# Refining a minibinder against ParE

The starting design is a 63-residue, two-helix minibinder that sits against the plasmid stabilization protein ParE from Mesorhizobium.

Target: MRHELTQPAERDIRDILRNSMQMFGPQQVRSYARIIERGLELVSEDPDRPGSIERDELAAGVRLLHLEIAARRRGGAAHCLYYMKGRLSDETIGVIVVRVLHERMEPRHRVIRALKNVARAKAGSPEIPDGDEPSSGPGSSFESS

Starting design: MKELTKEEKEFKKFKKKAEKLFEKQEKLEEEFKKNGNEELYNALSSGLAKIIIKFFLRFFPEK

Backbone model:
């Protein structure tokens, strides 16, 4: 299955790697870049994989993968992938990586805000005016949260 | 004046290149938001994080 990242997730990865190169030596920085790459591969190959956690309370369909699973060692990473299945830019269903957050960060408003940004970008060309057309059916999963 | 090892020189070069990439990304994002073109920025910058990851993985010295 393919994956795409939200803009907040893009910035999260940038910031993680930027911080890591300021704090650590080249071996640790390379290792962490590989861990992130592997985590993205794991959730793309099997979004419901063993070790992933349902986080539907954040938004319907959201899951968490702790990157220490990608590191294959305890304490090998301190960040979590928050992701869900959804429609990609090419109209196929794939994995949307919503945020990449430190394990000590509270995820709720950060995940919700990222999902609202995705919905706002899609609504840049609204088809149905507010209050005119009955469109009361449930929205797609990336639209409801 | 302190002499740098080969690894330290390579890592210093890498950090300079990476910081330029991060600054360019931030500058472009701000310019697009300022001009009301955030959607265009999002489309153009989609996938940049994976390019950054590959840049980090390719540029590290061998041990």
């Amino acid at each position: 299955m393919r994956h795409e990242l939200t803009q907040p997730a893009e910035r999260d990865i940038r910031d993680i790697l930027r911080n890591s190169m300021q704090m650590f030596g080249p071996q640790q920085v390379r290792s962490y870049a590989r861990i992130i790459e592997r985590g993205l591969e794991l959730v793309s190959e099997d979004p419901d994989r063993p070790g992933s956690i349902e986080r539907d309370e954040l938004a319907a369909g959201v899951r968490l993968l702790h990157l220490e699973i990608a590191a294959r060692r305890r304490g090998g990473a301190a960040h979590c992938l928050y992701y869900m299945k959804g429609r990609l830019s090419d109209e196929t269903i794939g994995v949307i990586v919503v945020r990449v957050l430190h394990e000590r960060m509270e995820p709720r408003h950060r995940v919700i805000r990222a999902l609202k940004n995705v919905a706002r970008a899609k609504a840049g060309s609204p088809e149905i005016p507010d209050g005119d057309e009955p469109s009361s059916g449930p929205g797609s999963s990336f639209e409801s949260s | 004046m302190k002499e740098l090892t080969k690894e330290e020189k390579e890592f210093k070069k890498f950090k300079k290149k990476a910081e330029k990439l991060f600054e360019k990304q931030e500058k472009l994002e701000e310019e697009f938001k300022k001009n009301g073109n955030e959607e265009l920025y999002n489309a153009l910058s989609s996938g940049l994080a994976k390019i950054i990851i590959k840049f980090f993985l390719r540029f590290f010295p061998e041990k």

The binder's F11, F22 and F56 gather around target M21, while E19 and E26 form salt bridges with target R18. Its second helix runs from target Q7 and E10 toward target A33 and E37. All structures here are computed, so every binding effect is a prediction, not a measurement.

Each trial edits the parent, the best design so far. Residues belong to the binder unless marked as the target's.

## Trial 1

The edits are F22L, E26K and L48A. F22 rests on target R14, R18 and M21, E26 pairs with target R18, and the backbone of L48 hydrogen-bonds to target E10. The variant comes out far behind in the prediction, with no reliable placement. Lysine facing arginine may repel, though any of the three edits could contribute.

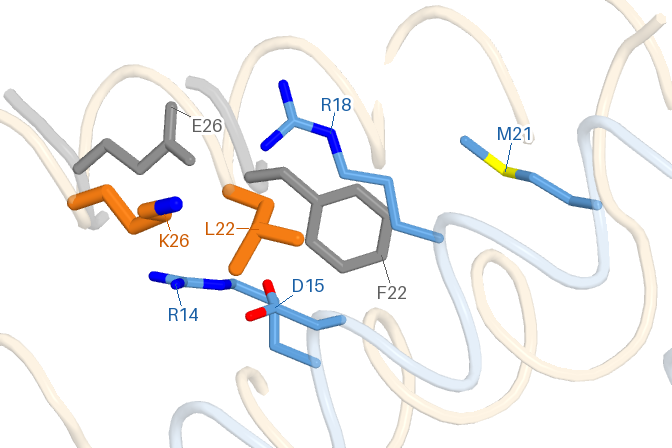
F22L and E26K on the parent's pose near target R14, D15, R18 and M21, with old side chains gray, new ones orange and target residues blue. Throughout, dashed lines are the polar contacts of just the one model drawn; the text follows the consensus of the predictions, so the two can differ.

## Trial 2

F59Y adds a hydroxyl to a ring with no lasting target contact. The prediction comes out about level. Y59 also stays clear of the target, probably explaining the indifference. Elsewhere, Q25 gains a hydrogen bond to target E10 as G47 and A49 lose theirs.

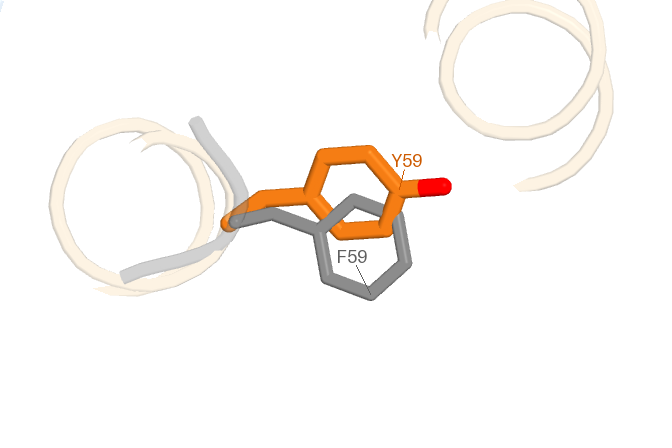
F59Y, with no target residue close enough to draw.

## Trial 3

E7D, E19K and S45H alter residues that respectively touch target P26, pair with target R18 and hydrogen-bond to target Q7. This design comes out behind in the prediction. D7 and K19 hold no contacts, and H45 only grazes target Q7 and E10. Losing two polar interactions plausibly adds up.

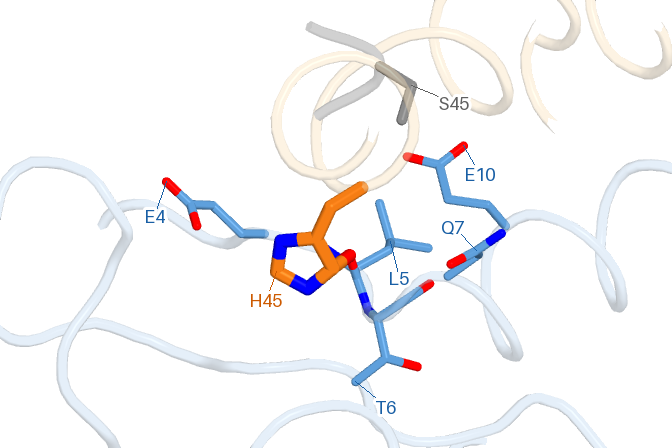
S45H near target Q7 and E10, with the parent laid onto the new pose.

## Trial 4

N42F puts a ring where asparagine leans on target Q7. It finishes roughly even in the prediction, so the parent stays. F42 keeps that contact and reaches target E127, but these polar neighbors may offer a ring little.

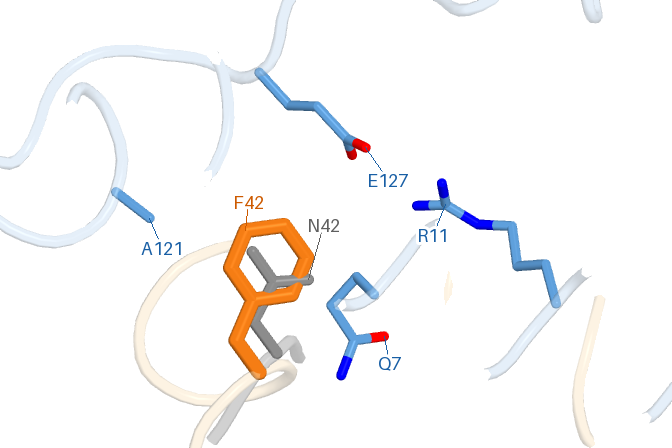
N42F near target Q7, R11, A121 and E127.

## Trial 5

I52V, F56Y and L57Y all change the second helix. I52 touches target R14, F56 covers target L17, M21, V29 and A33, and L57 meets target A33, R34 and E37. In the prediction, the trio falls far behind and yields no dependable pose. The tyrosines may crowd the interface or bury an unpaired hydroxyl.

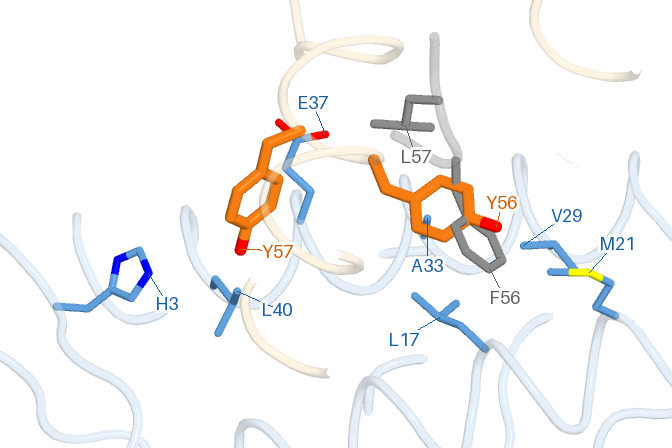
F56Y and L57Y near target L17, M21, V29, A33 and E37.

## Trial 6

Next come E23L, F56K and P61D. E23 brushes target R18, F56 covers the hydrophobic patch around target L17, and P61, in a loop, has no regular partner. The result lands far behind in the prediction, its position uncertain. A charge among the nonpolar neighbors of position 56 is the likeliest cause.

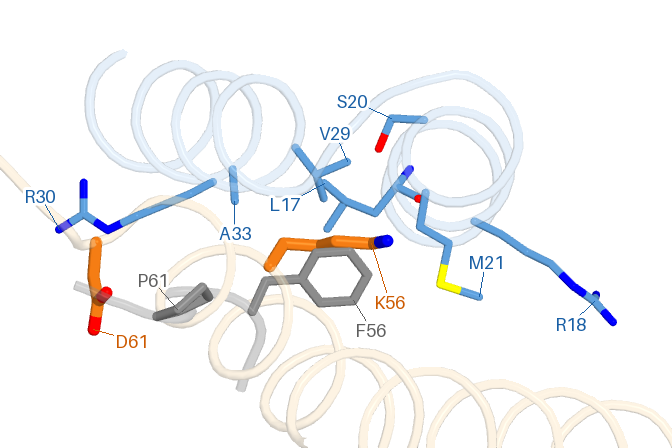
F56K and P61D on the parent's pose, near target L17, M21 and V29.

## Trial 7

I52V, now alone, trims a methyl group from the residue against target R14. Variant and parent come out about equal in the prediction. V52 just skims target R14 and L17, while Q25 picks up target R14. This edit alone therefore seems unable to explain trial 5.

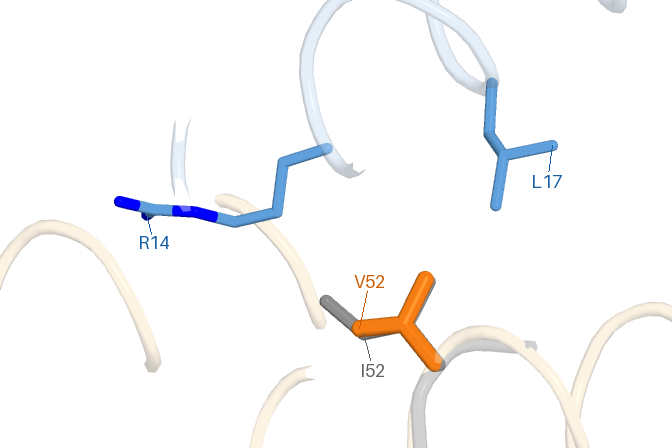
I52V beside target R14 and L17.

## Trial 8

This trial combines K15I, E19F, Q25E and F56I. K15 touches target M21, E19 pairs with target R18, Q25 grazes target R14, and F56 covers the hydrophobic patch. The combination comes out far behind in the prediction.

E25 gains a salt bridge to target R14, but F19 gives up the one to target R18. I15 and F19 touch target M21, whereas I56 loses it, and F11 slips off target G25 and P26. The losses apparently outweigh the gains.

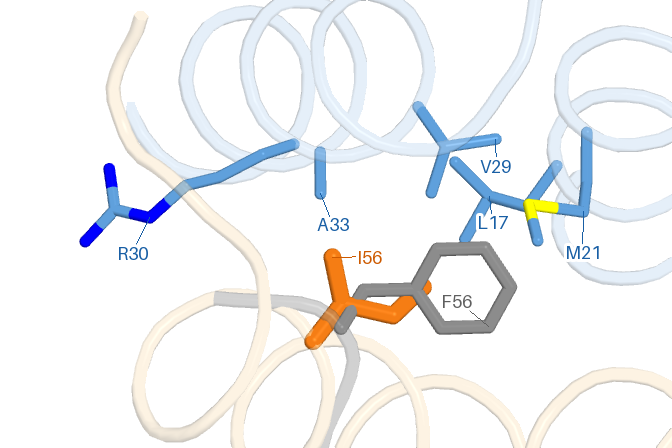
F56I among target L17, M21, V29, R30 and A33.

## Trial 9

E7Y, E23Y and E26L replace three glutamates, the first touching target P26, the second brushing target R18 and the third pairing with it. The prediction puts this variant far behind.

Y7 has no partner, Y23 and L26 reach target M21, and L26 lies against target R18 without a salt bridge. The binder shifts, pulling F11 off target G25, P26 and V29 and bringing like charges together. The acids may help hold it in register.

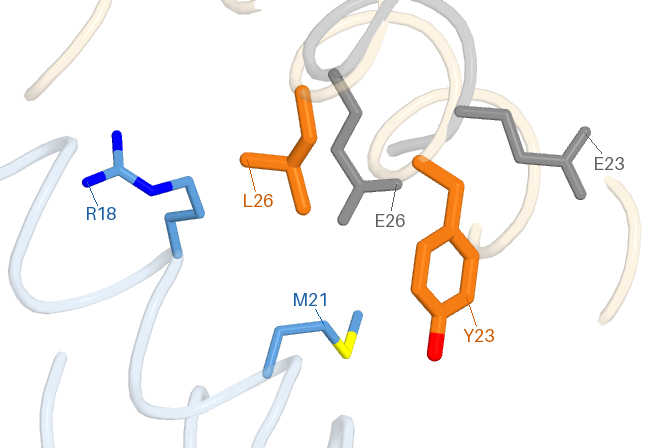
E26L and E23Y near target R18 and M21, with the parent laid onto the new pose.

## Trial 10

F22V, L48Y and F56V alter the two rings flanking target M21 and a residue whose backbone bonds to target E10. The design ends far behind in the prediction, without a settled pose. Two valines probably leave too much hydrophobic surface uncovered, although Y48 may also matter.

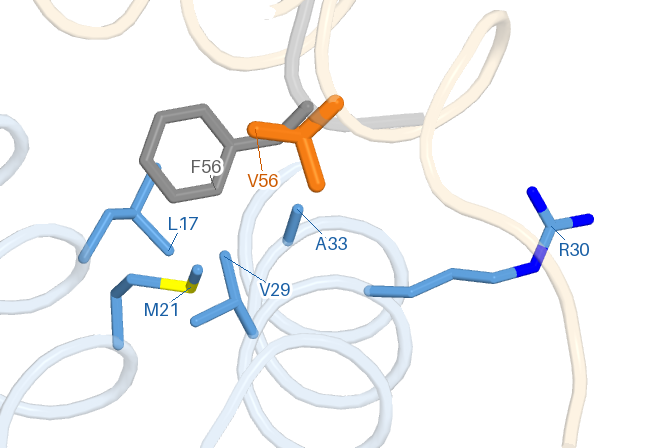
F56V near target L17, M21, V29, R30 and A33.

## Trial 11

F22L returns with E38A and I53M. F22 lies on target R14, R18 and M21, E38 pairs with target R120, and I53 meets target I13, I36 and E37. Together they come out far behind in the prediction. No trustworthy placement emerges, so contacts cannot identify the cause.

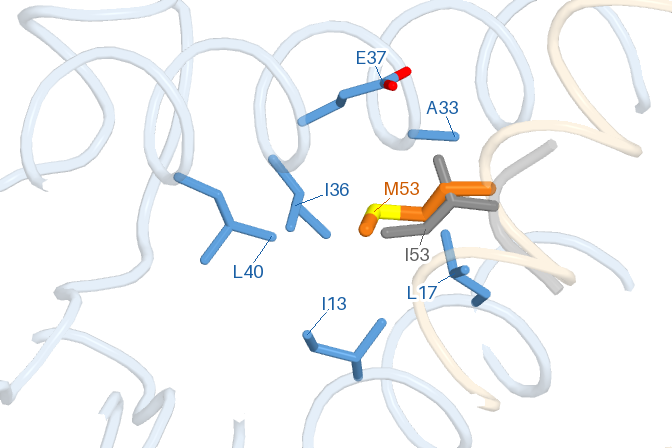
I53M near target I13, I36 and E37.

## Trial 12

F22V alone shrinks the side chain spanning target R14, R18 and M21. This single edit leaves the design far behind in the prediction, with no convincing pose. Valine is probably too short to cover the arginines' nonpolar stems, which could suffice to explain trial 10.

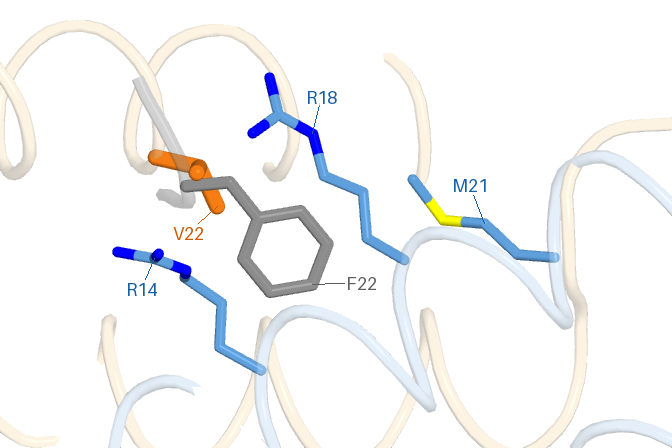
F22V on the parent's pose near target R14, R18 and M21.

## Trial 13

The edits are Q25P, L48I, F56Y and P61D. Q25 grazes target R14, the L48 backbone bonds to target E10, F56 covers the hydrophobic patch, and P61 is free of the target. The set comes out far behind in the prediction and cannot be placed reliably. Proline may disrupt the first helix, and Y56 is again suspect.

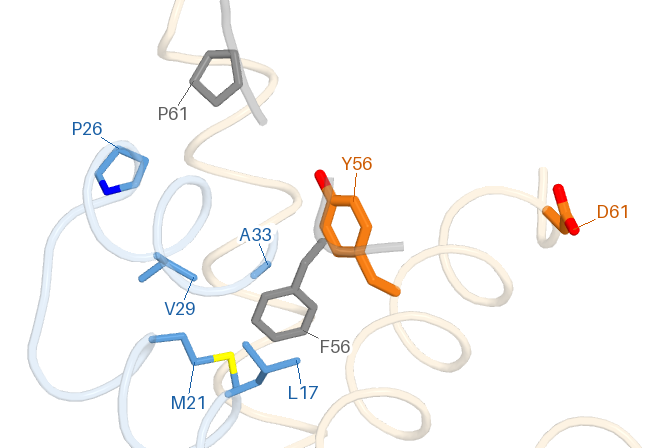
F56Y and P61D on the parent's pose, near target L17, M21 and V29.

## Trial 14

K33R, S45A, L57I and P61K arrive together. K33 sits near the like-charged target R11, S45 hydrogen-bonds to target Q7, L57 meets target A33, R34 and E37, and P61 has no partner. This variant comes out ahead in the prediction and becomes the parent.

A45 nestles against target E10, I57 keeps leucine's contacts, and R33 and K61 have no steady ones. Y41 gains a hydrogen bond to target E10 as G47 and A49 lose theirs. Closer packing there and less repulsion may help, but no edit can be credited alone.

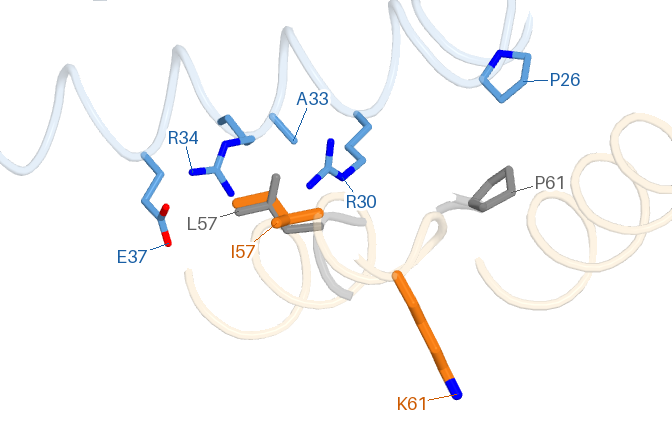
L57I and P61K near target P26, R30, A33, R34 and E37.

## Trial 15

E38M replaces a glutamate that, in the new parent, no longer holds any target residue. It pulls ahead in the prediction and is carried forward. M38 lies against target Q7, and R33 gains a salt bridge to target E127. Methionine probably adds useful packing, while removing an acid may ease the approach of target E127.

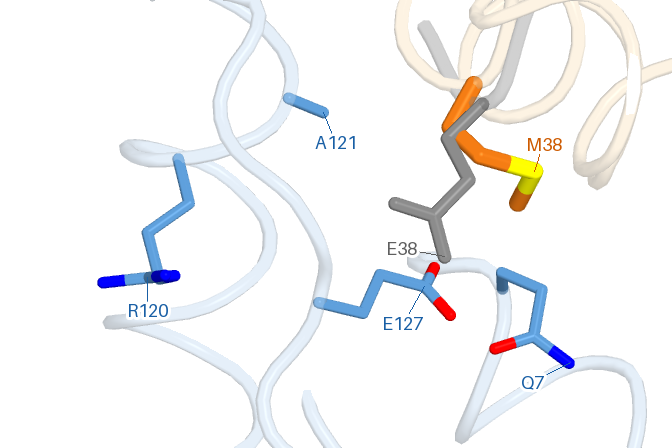
E38M near target Q7, R120, A121 and E127.

## Trial 16

This trial makes F22I, A43K and S46T. F22 rests on target R14, R18 and M21, and A43 grazes target S89. S46 touches target E4 and hydrogen-bonds to the backbone of target L5. The three come out ahead in the prediction, and all are kept.

I22 loses target M21 but retains both arginines, perhaps because it reaches farther than valine. K43 remains marginal. T46 keeps serine's contacts and adds packing on target L5, while K50 bonds to target H3. A firmer hold on this strand may explain the gain, though the edits are not separated.

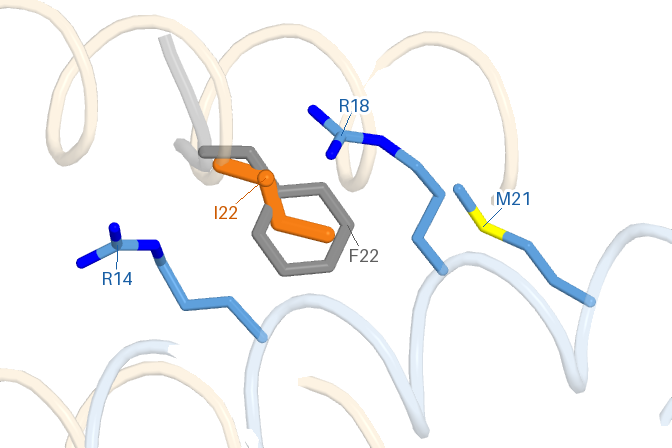
F22I beside target R14, R18 and M21.

## Trial 17

F56I alone removes the ring that now covers target L17, M21 and V29. The prediction places it behind the parent. I56 keeps target L17 and V29 and adds target A33, but loses target M21, as in trial 8. Phenylalanine's breadth seems necessary to span the patch.

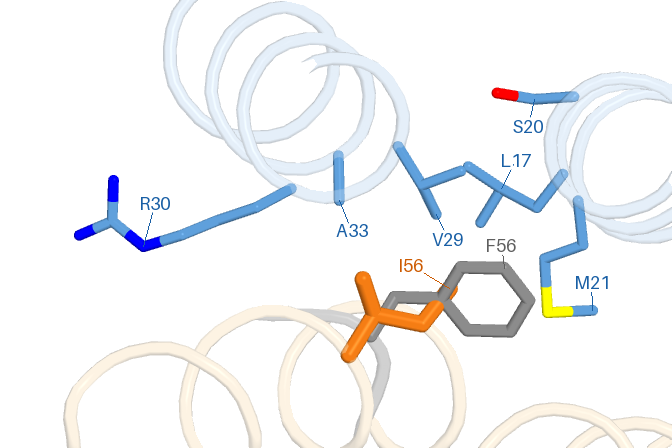
F56I among target L17, M21, V29 and A33.

## Trial 18

E26F, Y41I, K50D and I52L are tried together. E26 pairs with target R18 near the acidic target D15, Y41 hydrogen-bonds to target E10 and R14, K50 bonds to target H3, and I52 touches target R14. The variant comes out far behind in the prediction, lacking a credible pose. Stripping several polar anchors at once probably costs too much.

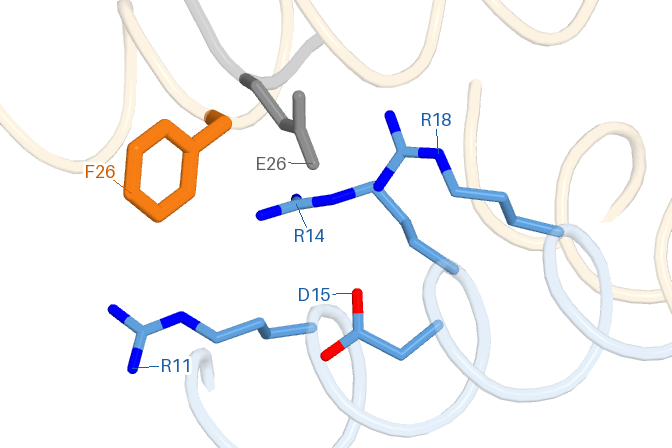
E26F on the parent's pose near target R11, R14, D15 and R18.

## Trial 19

The edits are F11M, E26L, K43R and A49E. F11 covers target M21, F24, G25, P26 and V29, E26 pairs with target R18, K43 skims target S89, and A49 sits against target E10. In the prediction this design trails far behind, with no secure placement. Losing the ring, losing the salt bridge and setting an acid against target E10 could each hurt.

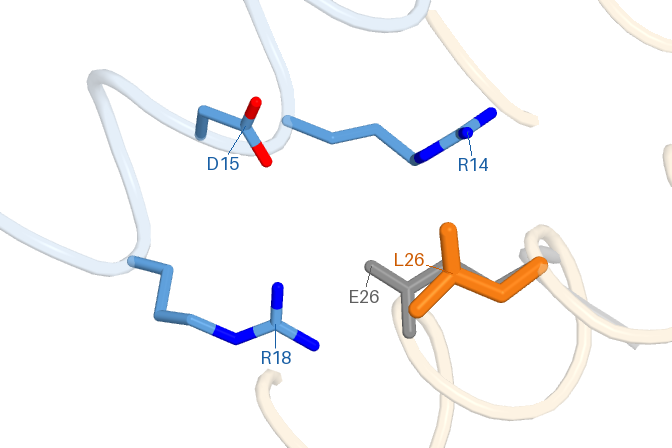
E26L on the parent's pose near target R14, D15 and R18.

## What ParE wants from a binder

The best design is that of trial 16, carrying F22I, K33R, E38M, A43K, S45A, S46T, L57I and P61K. It comes out far ahead of the start in the prediction, with a confidently modeled interface.

Final design: MKELTKEEKEFKKFKKKAEKLIEKQEKLEEEFRKNGNMELYNKLATGLAKIIIKFFIRFFKEK

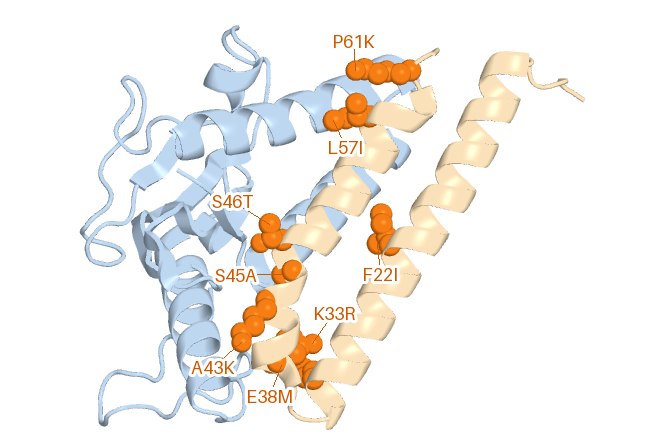
The final complex, with the target pale blue, the binder pale orange and side chains changed from the start as orange spheres.

The predictions favor broad hydrophobic cover over target L17, M21 and V29, supplied by F56 and F11. Position 22 takes phenylalanine or, in the final setting, isoleucine across target R14 and R18. Acids at 19, 26 and 29 complement the target's arginines. Every variant replacing E19 or E26 falls behind, although always with other edits.

Along the second helix, the favored design has methionine at 38 against target Q7, and Y41 bonding to target E10 beside small alanines at 45 and 49. T46 and K50 hold the target's strand, and I57 packs against the helix around target A33. Of these choices, only M38 is tested alone.

The predictions argue against valine at 22 and isoleucine at 56. Less directly, they discourage polar groups at 56, proline within the first helix, and trading salt bridges for nonpolar contacts.